Fitting a minibinder to a Corynebacterium DUF4303 protein

How does a small helical protein grip a surface where oily side chains lie among acids and exposed backbone? Covering the oily parts pays, but stripping water from a polar group costs energy unless it gets a new partner. This site on a DUF4303 domain-containing protein from Corynebacterium poses that problem.

The target sequence: MQKPFEDLSREFAASIAEVVDAHAGTFDGQKVTGLALCPADDHLVPYLGVVFAGDTDDPDAPIEEVYGQWSPEESGEEISNERLDAASNSTNDLASAWPEEGWASFGPLLRQALVEALGAPAVREALTRNGWDSFLYLFLAGEGVVDGESLPVLNPGRQADPDYRALERLTGV

The starting binder, 67 residues long: SEELEELVEELVEEKPPSFKEKAEEYAEEKAEEEGDEEALAAYFQYLIFYFSFYYPYEFQEVLEELQ

Predicted starting complex, target first:
């Protein structure tokens, strides 16, 4: 991964970990079951969304409903802080400076950087110390699906969990 | 490249209108800040970056076509 994207990934990992810590106890009445990078309809960088177990009006709703609820109008709980905003600004600065001959590579490189950030030790440690037994995923807004390529990398050893299987059903298979 | 820009713009016509409308909004902001040449570049930059991020499987097909 190119150095600007390595630096960006570290900025995102550190800021996501801080956001998780800052929200420790904010959701005590709810069980956090997912942490997603979600589409931003007017920004290049996806925002960070929190998924709560059973967050539906219908008790008979399929498990995957809470994980696939991302849209411009009906998103789950978005969380952020000044550092995460700064990482987003750094992404915009990198995009603005990115040379035209490299335009085809920018999106794939950004996706890789965000996946690495979400799965970084700092984020995983923050989730553990806050008791967030969360599944990590990237939501591909244009495809309307969970990113299937990164799902197993972000959630190693969890393939038998019903929530993981729900996320797999959302990968467009 | 001009070939990439043309292919992506053609594919965006098949997407929800809001996608192209946002590219136009971004370009208008750039025109106000920097001028019309920068706005045109910003328009195609938006289309390519967001398309490659939000439609990665379809974007891979575009890259293969340019081969």
């Amino acid at each position: 991964m190119q150095k600007p994207f390595e630096d960006l990934s570290r900025e995102f990992a550190a800021s996501i970990a801080e956001v998780v810590d800052a929200h420790a106890g904010t959701f005590d009445g709810q069980k956090v079951t997912g942490l997603a990078l979600c589409p931003a309809d007017d920004h290049l960088v996806p925002y960070l969304g929190v998924v709560f177990a059973g967050d539906t009006d219908d008790p008979d709703a399929p498990i995957e409903e809470v994980y696939g609820q991302w849209s411009p109008e009906e998103s789950g709980e978005e969380i952020s802080n000044e550092r995460l905003d700064a990482a987003s600004n750094s992404t915009n600065d990198l995009a603005s400076a990115w040379p035209e001959e490299g335009w085809a590579s920018f999106g794939p490189l950004l996706r890789q950087a965000l996946v690495e950030a979400l799965g970084a030790p700092a984020v995983r440690e923050a989730l553990t110390r806050n008791g967030w037994d969360s599944f990590l995923y990237l939501f591909l807004a244009g495809e309307g699906v969970v990113d299937g390529e990164s799902l197993p990398v972000l959630n190693p050893g969890r393939q038998a969990d019903p929530d993981y299987r729900a996320l797999e059903r959302l990968t467009g298979v | 490249s001009e070939e990439l820009e043309e292919l992506v713009e053609e594919l965006v016509e098949e997407k929800p209108p809001s996608f192209k409308e946002k590219a136009e909004e971004y370009a208008e902001e750039k025109a106000e800040e920097e001028g019309d040449e920068e706005a045109l570049a910003a328009y195609f930059q938006y289309l390519i970056f967001y398309f490659s991020f939000y439609y990665p499987y379809e974007f891979q097909e575009v890259l293969e076509e340019l081969q």

Every structure and every shift in binding here is a computed prediction, unconfirmed by measurement. Each round changes the incumbent, the best binder so far.

Round 1 changes Lys22 to Val in the binder's second helix, and Gln45 to Met and Phe49 to Asp in its third. Lys22 touches target Asp42, Gln45 hydrogen-bonds to the backbone of target Ala95, and Phe49 nestles among target Ala95, Trp98, Trp103 and Phe106. Placed in the incumbent, these changes shift predicted binding very unfavorably. No reliable bound arrangement emerges. Burying an acid among aromatic rings is a plausible cause.

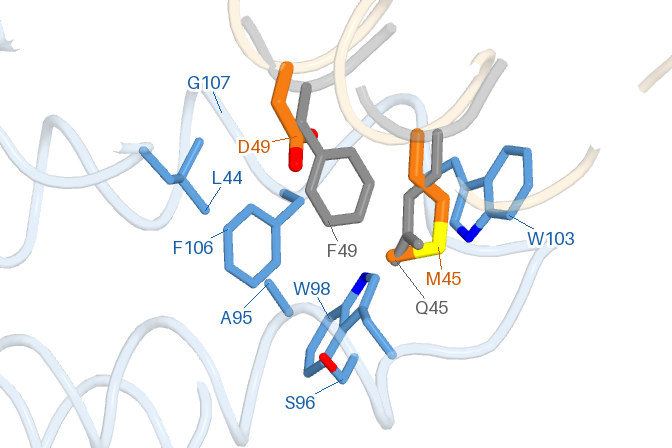
Phe49 to Asp and Gln45 to Met overlaid on the earlier pose, with old side chains gray, new ones orange, and target residues including Trp98 and Trp103 blue. In every panel, a dashed line is a polar contact in that particular model; the description keeps to bonds found in a majority of the models.

Round 2 changes Tyr54 to Arg, at the end of the third helix, and Phe59 to Leu in the fourth. Tyr54 lies against target loops around Pro39 and Gly142, and Phe59 touches target Ala104. Relative to the incumbent, the pair makes the predicted interaction stronger, and both are kept. Arg54 forms a salt bridge with target Glu143, while Leu59 still meets Ala104. The charge pairing probably helps, though its effect is not isolated.

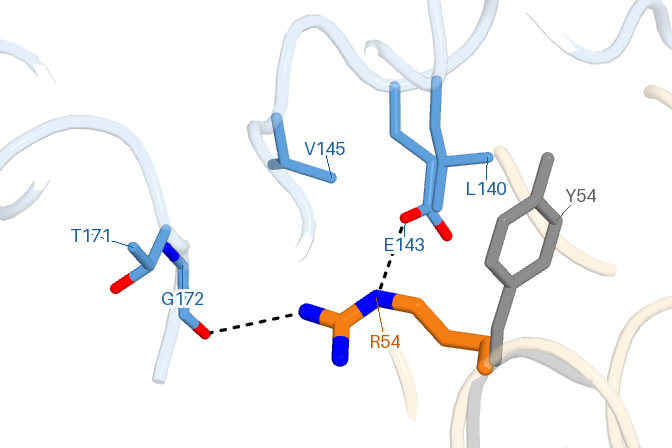
Tyr54 to Arg near target Leu140, Glu143 and Val145, with the old binder overlaid on the new pose.

Round 3 changes Asp36 to Glu and Tyr50 to Leu. Asp36 sits in a loop without a lasting partner, while Tyr50, on the third helix, touches target Leu44 and Leu140 and hydrogen-bonds to Glu143. Once these are introduced, the binder is predicted to become weaker. Neither new residue engages the target steadily, which suggests that the tyrosine's reach and hydroxyl are missed.

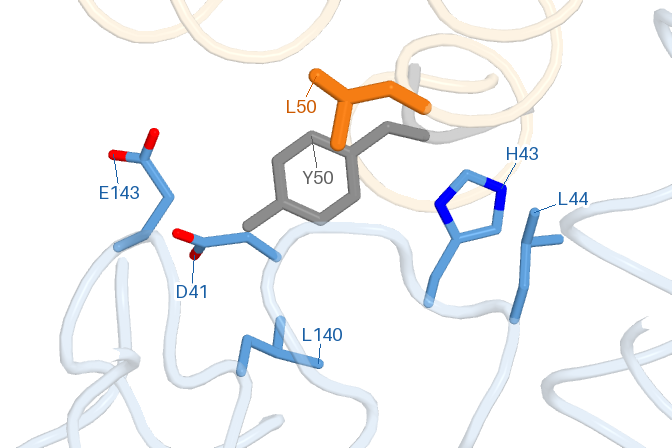
Tyr50 to Leu beside target Leu44, Leu140 and Glu143.

Round 4 changes Lys22 to Ile and Gln45 to Met. Lys22 now pairs with target Asp41, and Gln45 hydrogen-bonds to target His43 and the Ala95 backbone. Swap these in and the modelled binder ends up weaker. Ile22 retains contact with target Gly142, and Met45 only grazes target Ala95 and Ser96. Losing the salt bridge and hydrogen bonds is the likely cost.

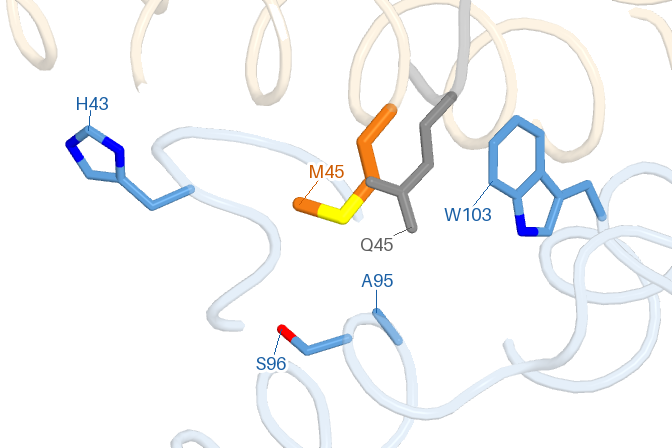
Gln45 to Met near target His43, Ala95, Ser96 and Trp103.

Round 5 changes Ala41 to Arg and Ala42 to Ser, early in the third helix. Ala41 brushes target Trp103, and Ala42 has no regular partner. In silico, the pair should raise affinity, and it joins the incumbent. Arg41 lies against Trp103 and forms a salt bridge with target Glu100, while Ser42 stays unengaged. Arginine's long stem and charged tip seem suited to a ring beside an acid, though serine may contribute indirectly.

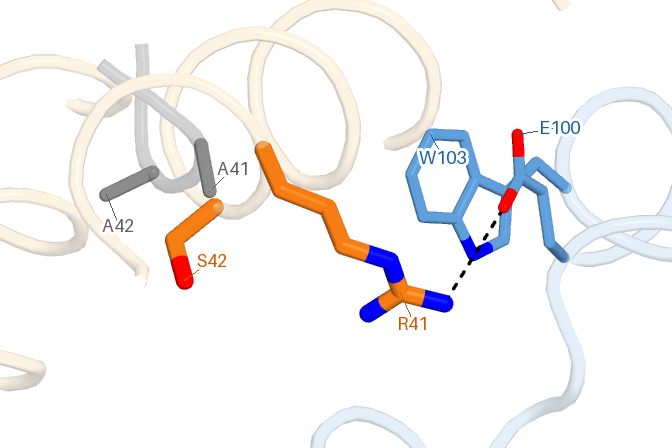
Ala41 to Arg and Ala42 to Ser with target Glu100 and Trp103.

Round 6 changes Ser18 to Gly and Gln45 to Lys. Ser18, in the second helix, makes no lasting contact, while Gln45 holds the target's Ala95 backbone and Trp103. All told, this variant is predicted to bind more weakly. Lys45 preserves glutamine's contacts, although binder Tyr26 leaves target His43 and Leu44. Glycine may loosen the helix, but contacts at the changed positions offer no explanation.

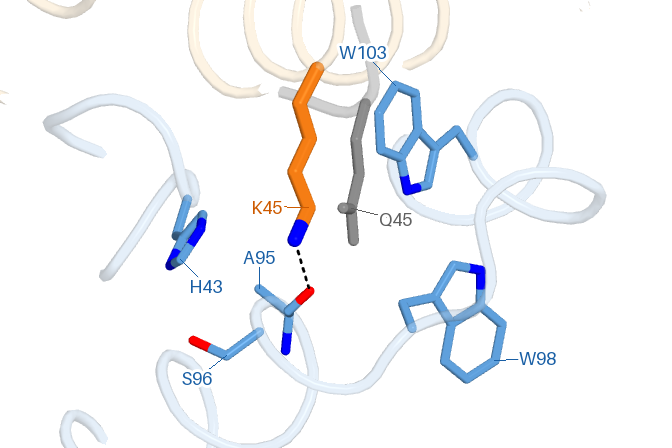
Gln45 to Lys near target Ala95, Ser96 and Trp103.

Round 7 changes Tyr26 to Phe, Arg54 to Glu and Gln60 to Ile. Tyr26, on the second helix, covers target Asp42, His43 and Leu44, Arg54 pairs with target Glu143, and Gln60 skims target Pro108. In the incumbent, these changes shift computed binding sharply for the worse. Phe26 keeps only His43, and Ile60 has no steady partner. Glu54 finds the backbone of target Ala141 and Gly142, but replacing a salt bridge with an acid near Glu143 probably outweighs that.

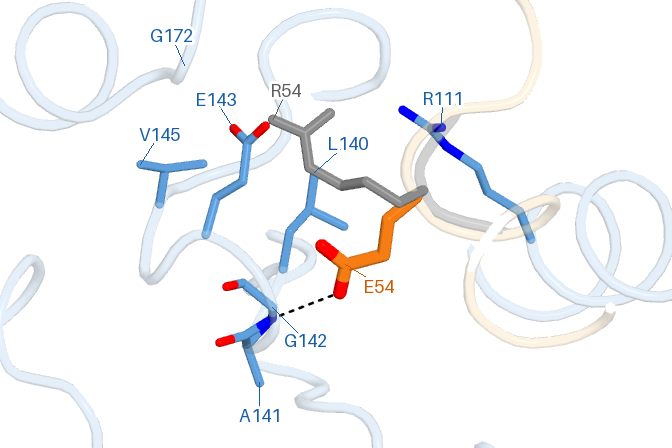
Arg54 to Glu beside target Leu140, Ala141, Gly142 and Glu143.

Round 8 changes Glu5 to Tyr, Lys22 to Ala and Gln45 to Lys. Glu5, in the first helix, sits near the like charge of target Glu100, Lys22 touches target Gly142, and Gln45 meets target Ala95 and Trp103. Relative to the incumbent, the trio strengthens the predicted interaction and is carried forward. Tyr5 grazes Trp103, Ala22 keeps Gly142, and Lys45 bonds to the backbone of target Ser96 as well as Ala95. Binder Lys30 and Glu34 gain hydrogen bonds to target Asn92 and Ser96. Less repulsion and better polar pairing may both help, but Lys45 also appeared in round 6 and cannot take sole credit.

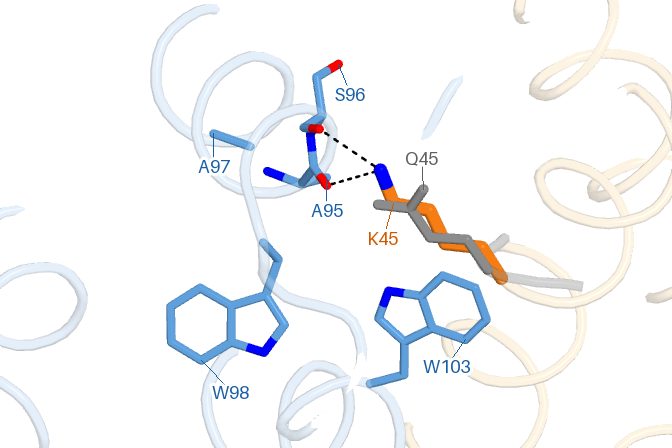
Gln45 to Lys alongside target Ala95, Ser96, Trp98 and Trp103.

Round 9 changes Ser18 to Arg, Arg41 to Tyr and Lys45 to Leu. Ser18 brushes target Glu143, while Arg41 and Lys45 lean on target Trp103 and bond to Glu100 and nearby backbone, respectively. With these introduced, the binder is expected to become far weaker. Arg18 still only brushes Glu143, and Tyr41 and Leu45 lose steady contact. The missing charged tips are a likely cause.

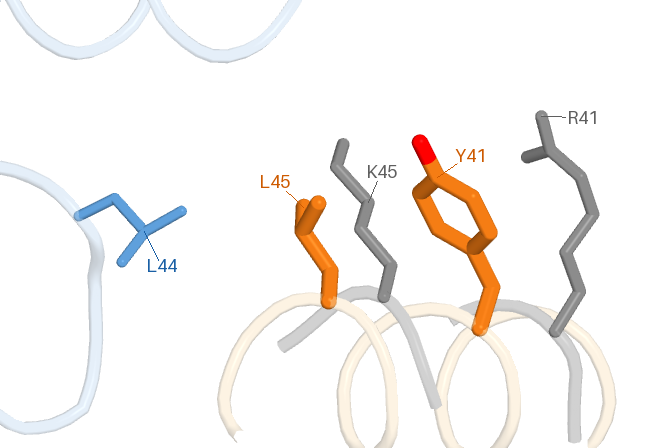
Lys45 to Leu and Arg41 to Tyr with target Leu44, the old binder overlaid on the new pose.

Round 10 changes Glu34 to Leu, Arg41 to Gly and Lys45 to Phe. The old residues bond to the target's Ser96, Glu100 and backbone around Ala95, in that order. Swap these in and the binder ends up far weaker in the prediction, with no dependable placement on the target. Removing neighboring polar links together probably leaves this edge unanchored.

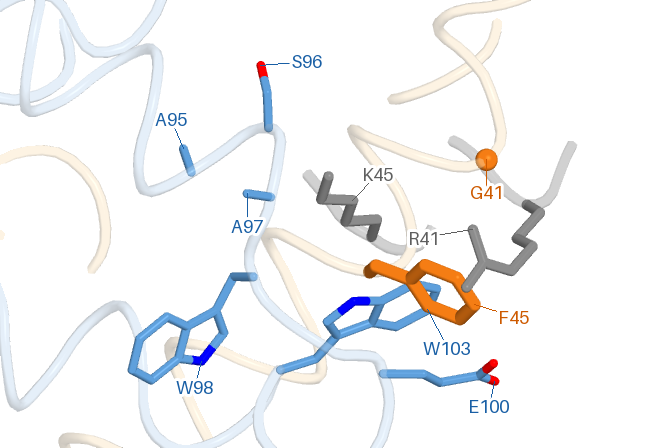
Lys45 to Phe and Arg41 to Gly overlaid on the earlier pose, near target Ser96, Glu100 and Trp103.

Round 11 changes Phe19 to Leu and Phe49 to Ile. Phe19, in the second helix, rests on target Glu143, and Phe49 occupies the target's aromatic patch. In silico, the pair should leave affinity about the same, so the incumbent stays. Leu19 disengages, while Ile49 keeps target Trp103 and Phe106 and trades Ala95 and Trp98 for Leu44. The patch seems to accept a sizable nonpolar side chain without requiring a ring.

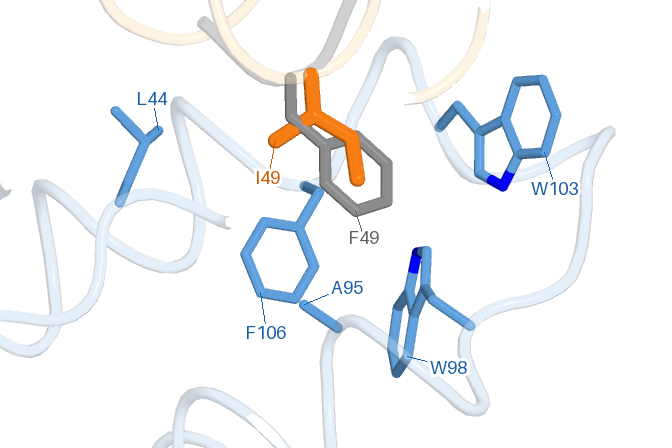
Phe49 to Ile among target Leu44, Trp98, Trp103 and Phe106.

Round 12 changes Tyr50 to Leu and Leu59 to Met. Tyr50 touches target Ala40 and hydrogen-bonds to Glu143, and Leu59 rests on target Ala104. All told, the modelled variant binds much more weakly. Met59 keeps Ala104, but Leu50 merely skims target Leu44. As in round 3, the lost tyrosine is the leading suspect.

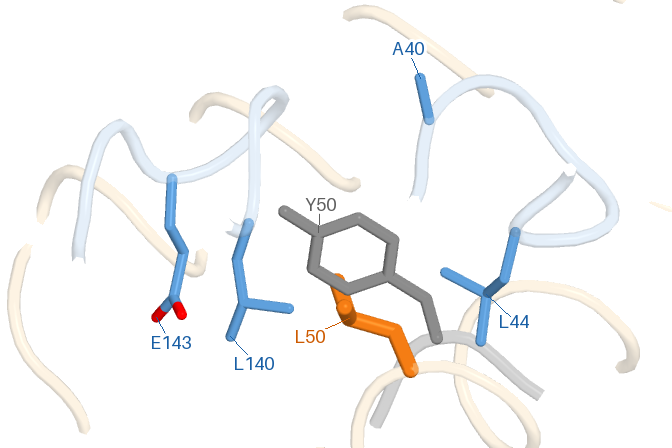
Tyr50 to Leu near target Ala40, Leu44 and Glu143.

Round 13 changes Arg41 to Lys, Ser52 to Asp and Leu59 to Val. Arg41 pairs with target Glu100 and Leu59 meets target Ala104. Ser52, in the third helix, sits against target Pro108 and bonds to the Gly107 backbone. Placed in the incumbent, the set shifts predicted binding very unfavorably. No trustworthy complex results. Aspartate may be too large and too charged to sit so close to the target helix, though the other changes could also hurt.

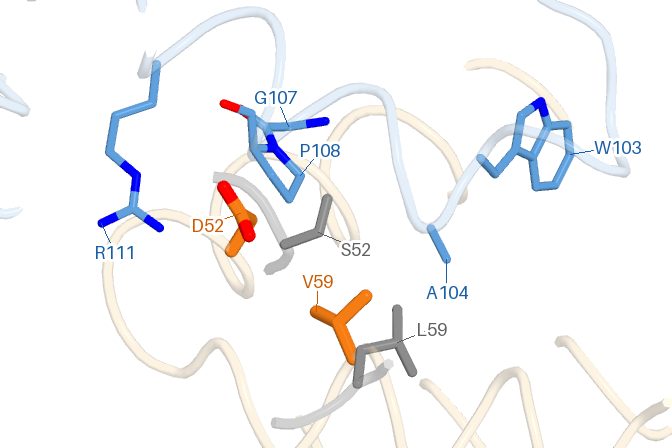
Ser52 to Asp and Leu59 to Val with target Ala104, Gly107 and Pro108.

Round 14 changes Phe19 to Arg, Glu34 to Ser and Phe53 to Tyr. Phe19 touches target Glu143 and Glu34 bonds to target Ser96. Phe53, on the third helix, fills a pocket lined by target Pro39, Gly107, Leu110, Arg111, Leu114 and Leu140. Relative to the incumbent, these make the computed interaction weaker. The binder shifts, Arg19 reaches the backbone of target Asp41, Ser34 disengages, and Tyr53 loses Leu110 and Leu114. A hydroxyl probably fits poorly among those leucines.

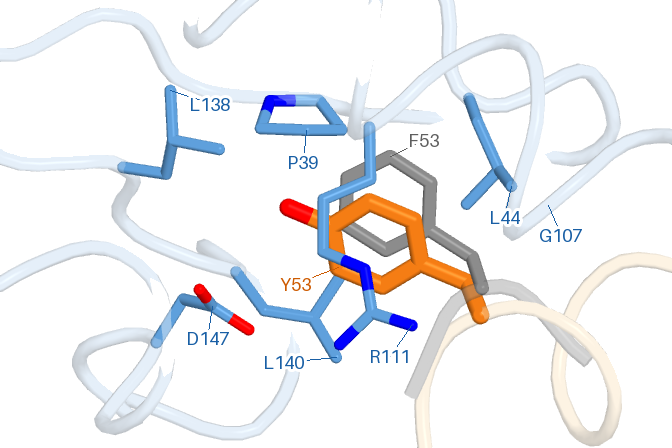
Phe53 to Tyr among target Pro39, Leu44, Arg111 and Leu140.

Round 15 changes Ser18 to Leu, Phe53 to Arg and Leu59 to Phe. Ser18 grazes target Glu143, Phe53 fills its pocket, and Leu59 touches target Ala104. Once these are introduced, the binder is predicted to become much weaker. Its position on the target is uncertain, but forcing a charge into an oily pocket beside target Arg111 is likely costly.

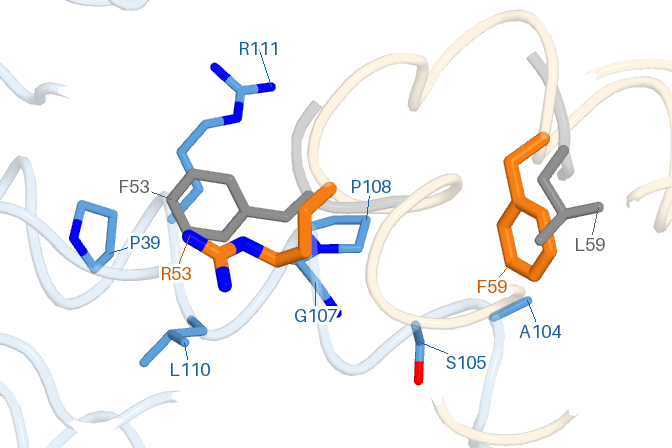
Phe53 to Arg and Leu59 to Phe overlaid on the earlier pose, near target Ala104, Leu110 and Arg111.

Round 16 changes Phe53 to Tyr and Arg54 to Lys, replacing the pocket residue and the partner of target Glu143. Swap them in and the modelled binder ends up far weaker. Lys54 keeps the salt bridge and touches target Leu140 and Val145, while Tyr53 again misses target Leu110 and Leu114. That points toward the hydroxyl, though the contacts do not explain why the drop exceeds that of round 14.

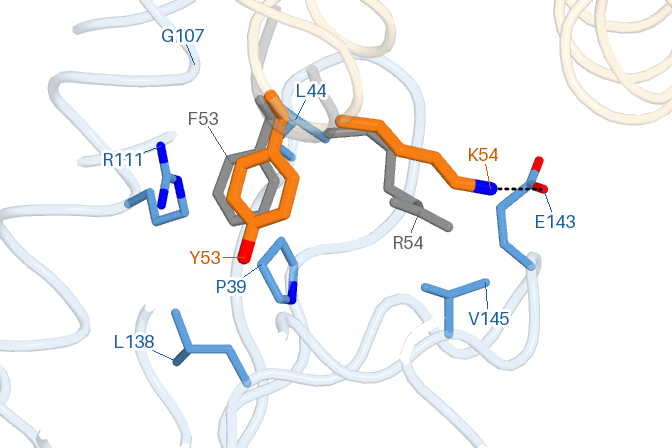
Phe53 to Tyr and Arg54 to Lys with target Pro39, Arg111, Glu143 and Val145.

Round 17 changes Lys45 to Ile and Phe49 to Ser. Lys45 bonds to the backbone of target Ala95 and Ser96, and Phe49 covers the aromatic patch. In silico, this should lower affinity greatly. Ile45 touches target Glu100 and Trp103 without those bonds, and Ser49 scarcely reaches the rings. Lost hydrogen bonding and lost nonpolar bulk may both matter.

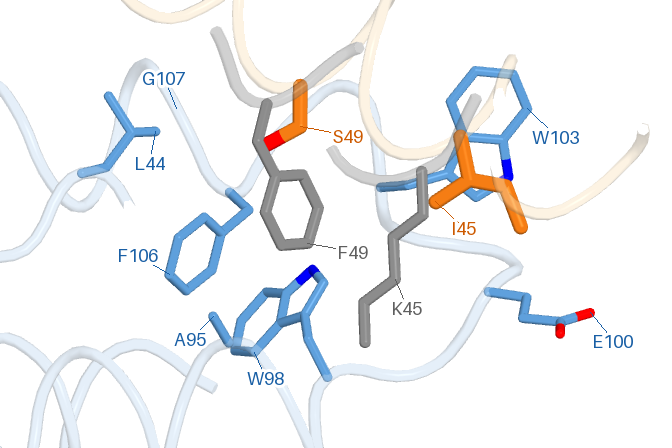
Phe49 to Ser and Lys45 to Ile near target Ala95, Glu100, Trp103 and Phe106.

Round 18 changes Lys45 to Tyr and Tyr50 to Phe. The old side chains hydrogen-bond to the target's backbone around Ala95 and to its Glu143, respectively. All told, the variant is expected to bind far more weakly. No convincing bound structure appears. Losing a hydrogen bond donor on each side of the site could explain it.

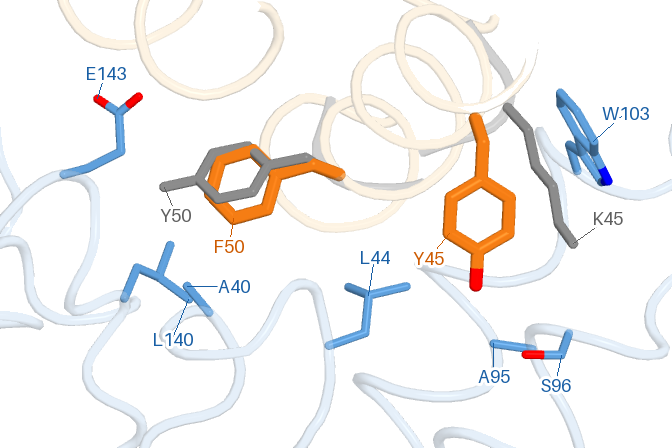
Lys45 to Tyr and Tyr50 to Phe overlaid on the earlier pose, with target Ala40, Ala95, Trp103 and Glu143.

Round 19 changes Phe19 to Ala and Lys45 to Met. Phe19 rests on target Glu143, and Lys45 runs along target Trp103 to the backbone beyond. Put into the incumbent, the pair shifts predicted binding steeply downward. Ala19 loses contact, and Met45 keeps only Trp103. Methionine mimics lysine's stem but lacks its amine, and round 11 tolerated losing the Phe19 contact, so the missing backbone bonds are the likelier cause.

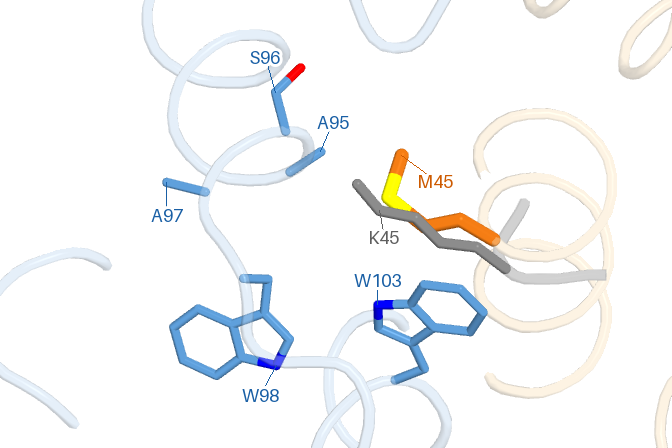
Lys45 to Met beside target Ala95, Ser96 and Trp103.

The best design overall comes from round 8 and is predicted to bind far better than the start. It carries Glu5 to Tyr, Lys22 to Ala, Ala41 to Arg, Ala42 to Ser, Gln45 to Lys, Tyr54 to Arg and Phe59 to Leu.

Its sequence: SEELYELVEELVEEKPPSFKEAAEEYAEEKAEEEGDEEALRSYFKYLIFYFSFRYPYELQEVLEELQ

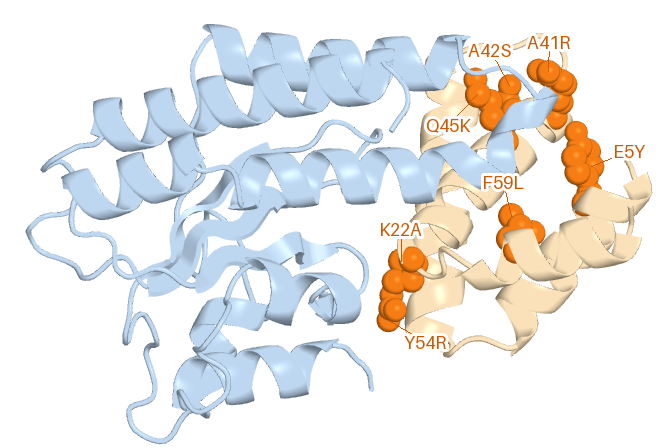
The final complex, with the target pale blue, the binder pale orange, and side chains that differ from the start as orange spheres.

Because changes always came in groups, the lessons for single positions are inferences. The predictions favor an interface carried by the binder's third helix, with a nonpolar center: Phe53 in the target's leucine-lined pocket, and phenylalanine or perhaps isoleucine at position 49 against target Trp103 and Phe106. Beside them, small Ser52 fits against target Gly107 and Pro108.

Around that center, they favor long side chains with polar tips: Arg41 for target Glu100, Arg54 and Tyr50 for target Glu143, and a hydrogen bond donor such as lysine or glutamine at position 45 for the target backbone around Ala95. On the binder, they argue against small polar residues at 49, a hydroxyl or charge at 53, acids at 52 or 54, and oily replacements that give up the polar links at 45 and 50.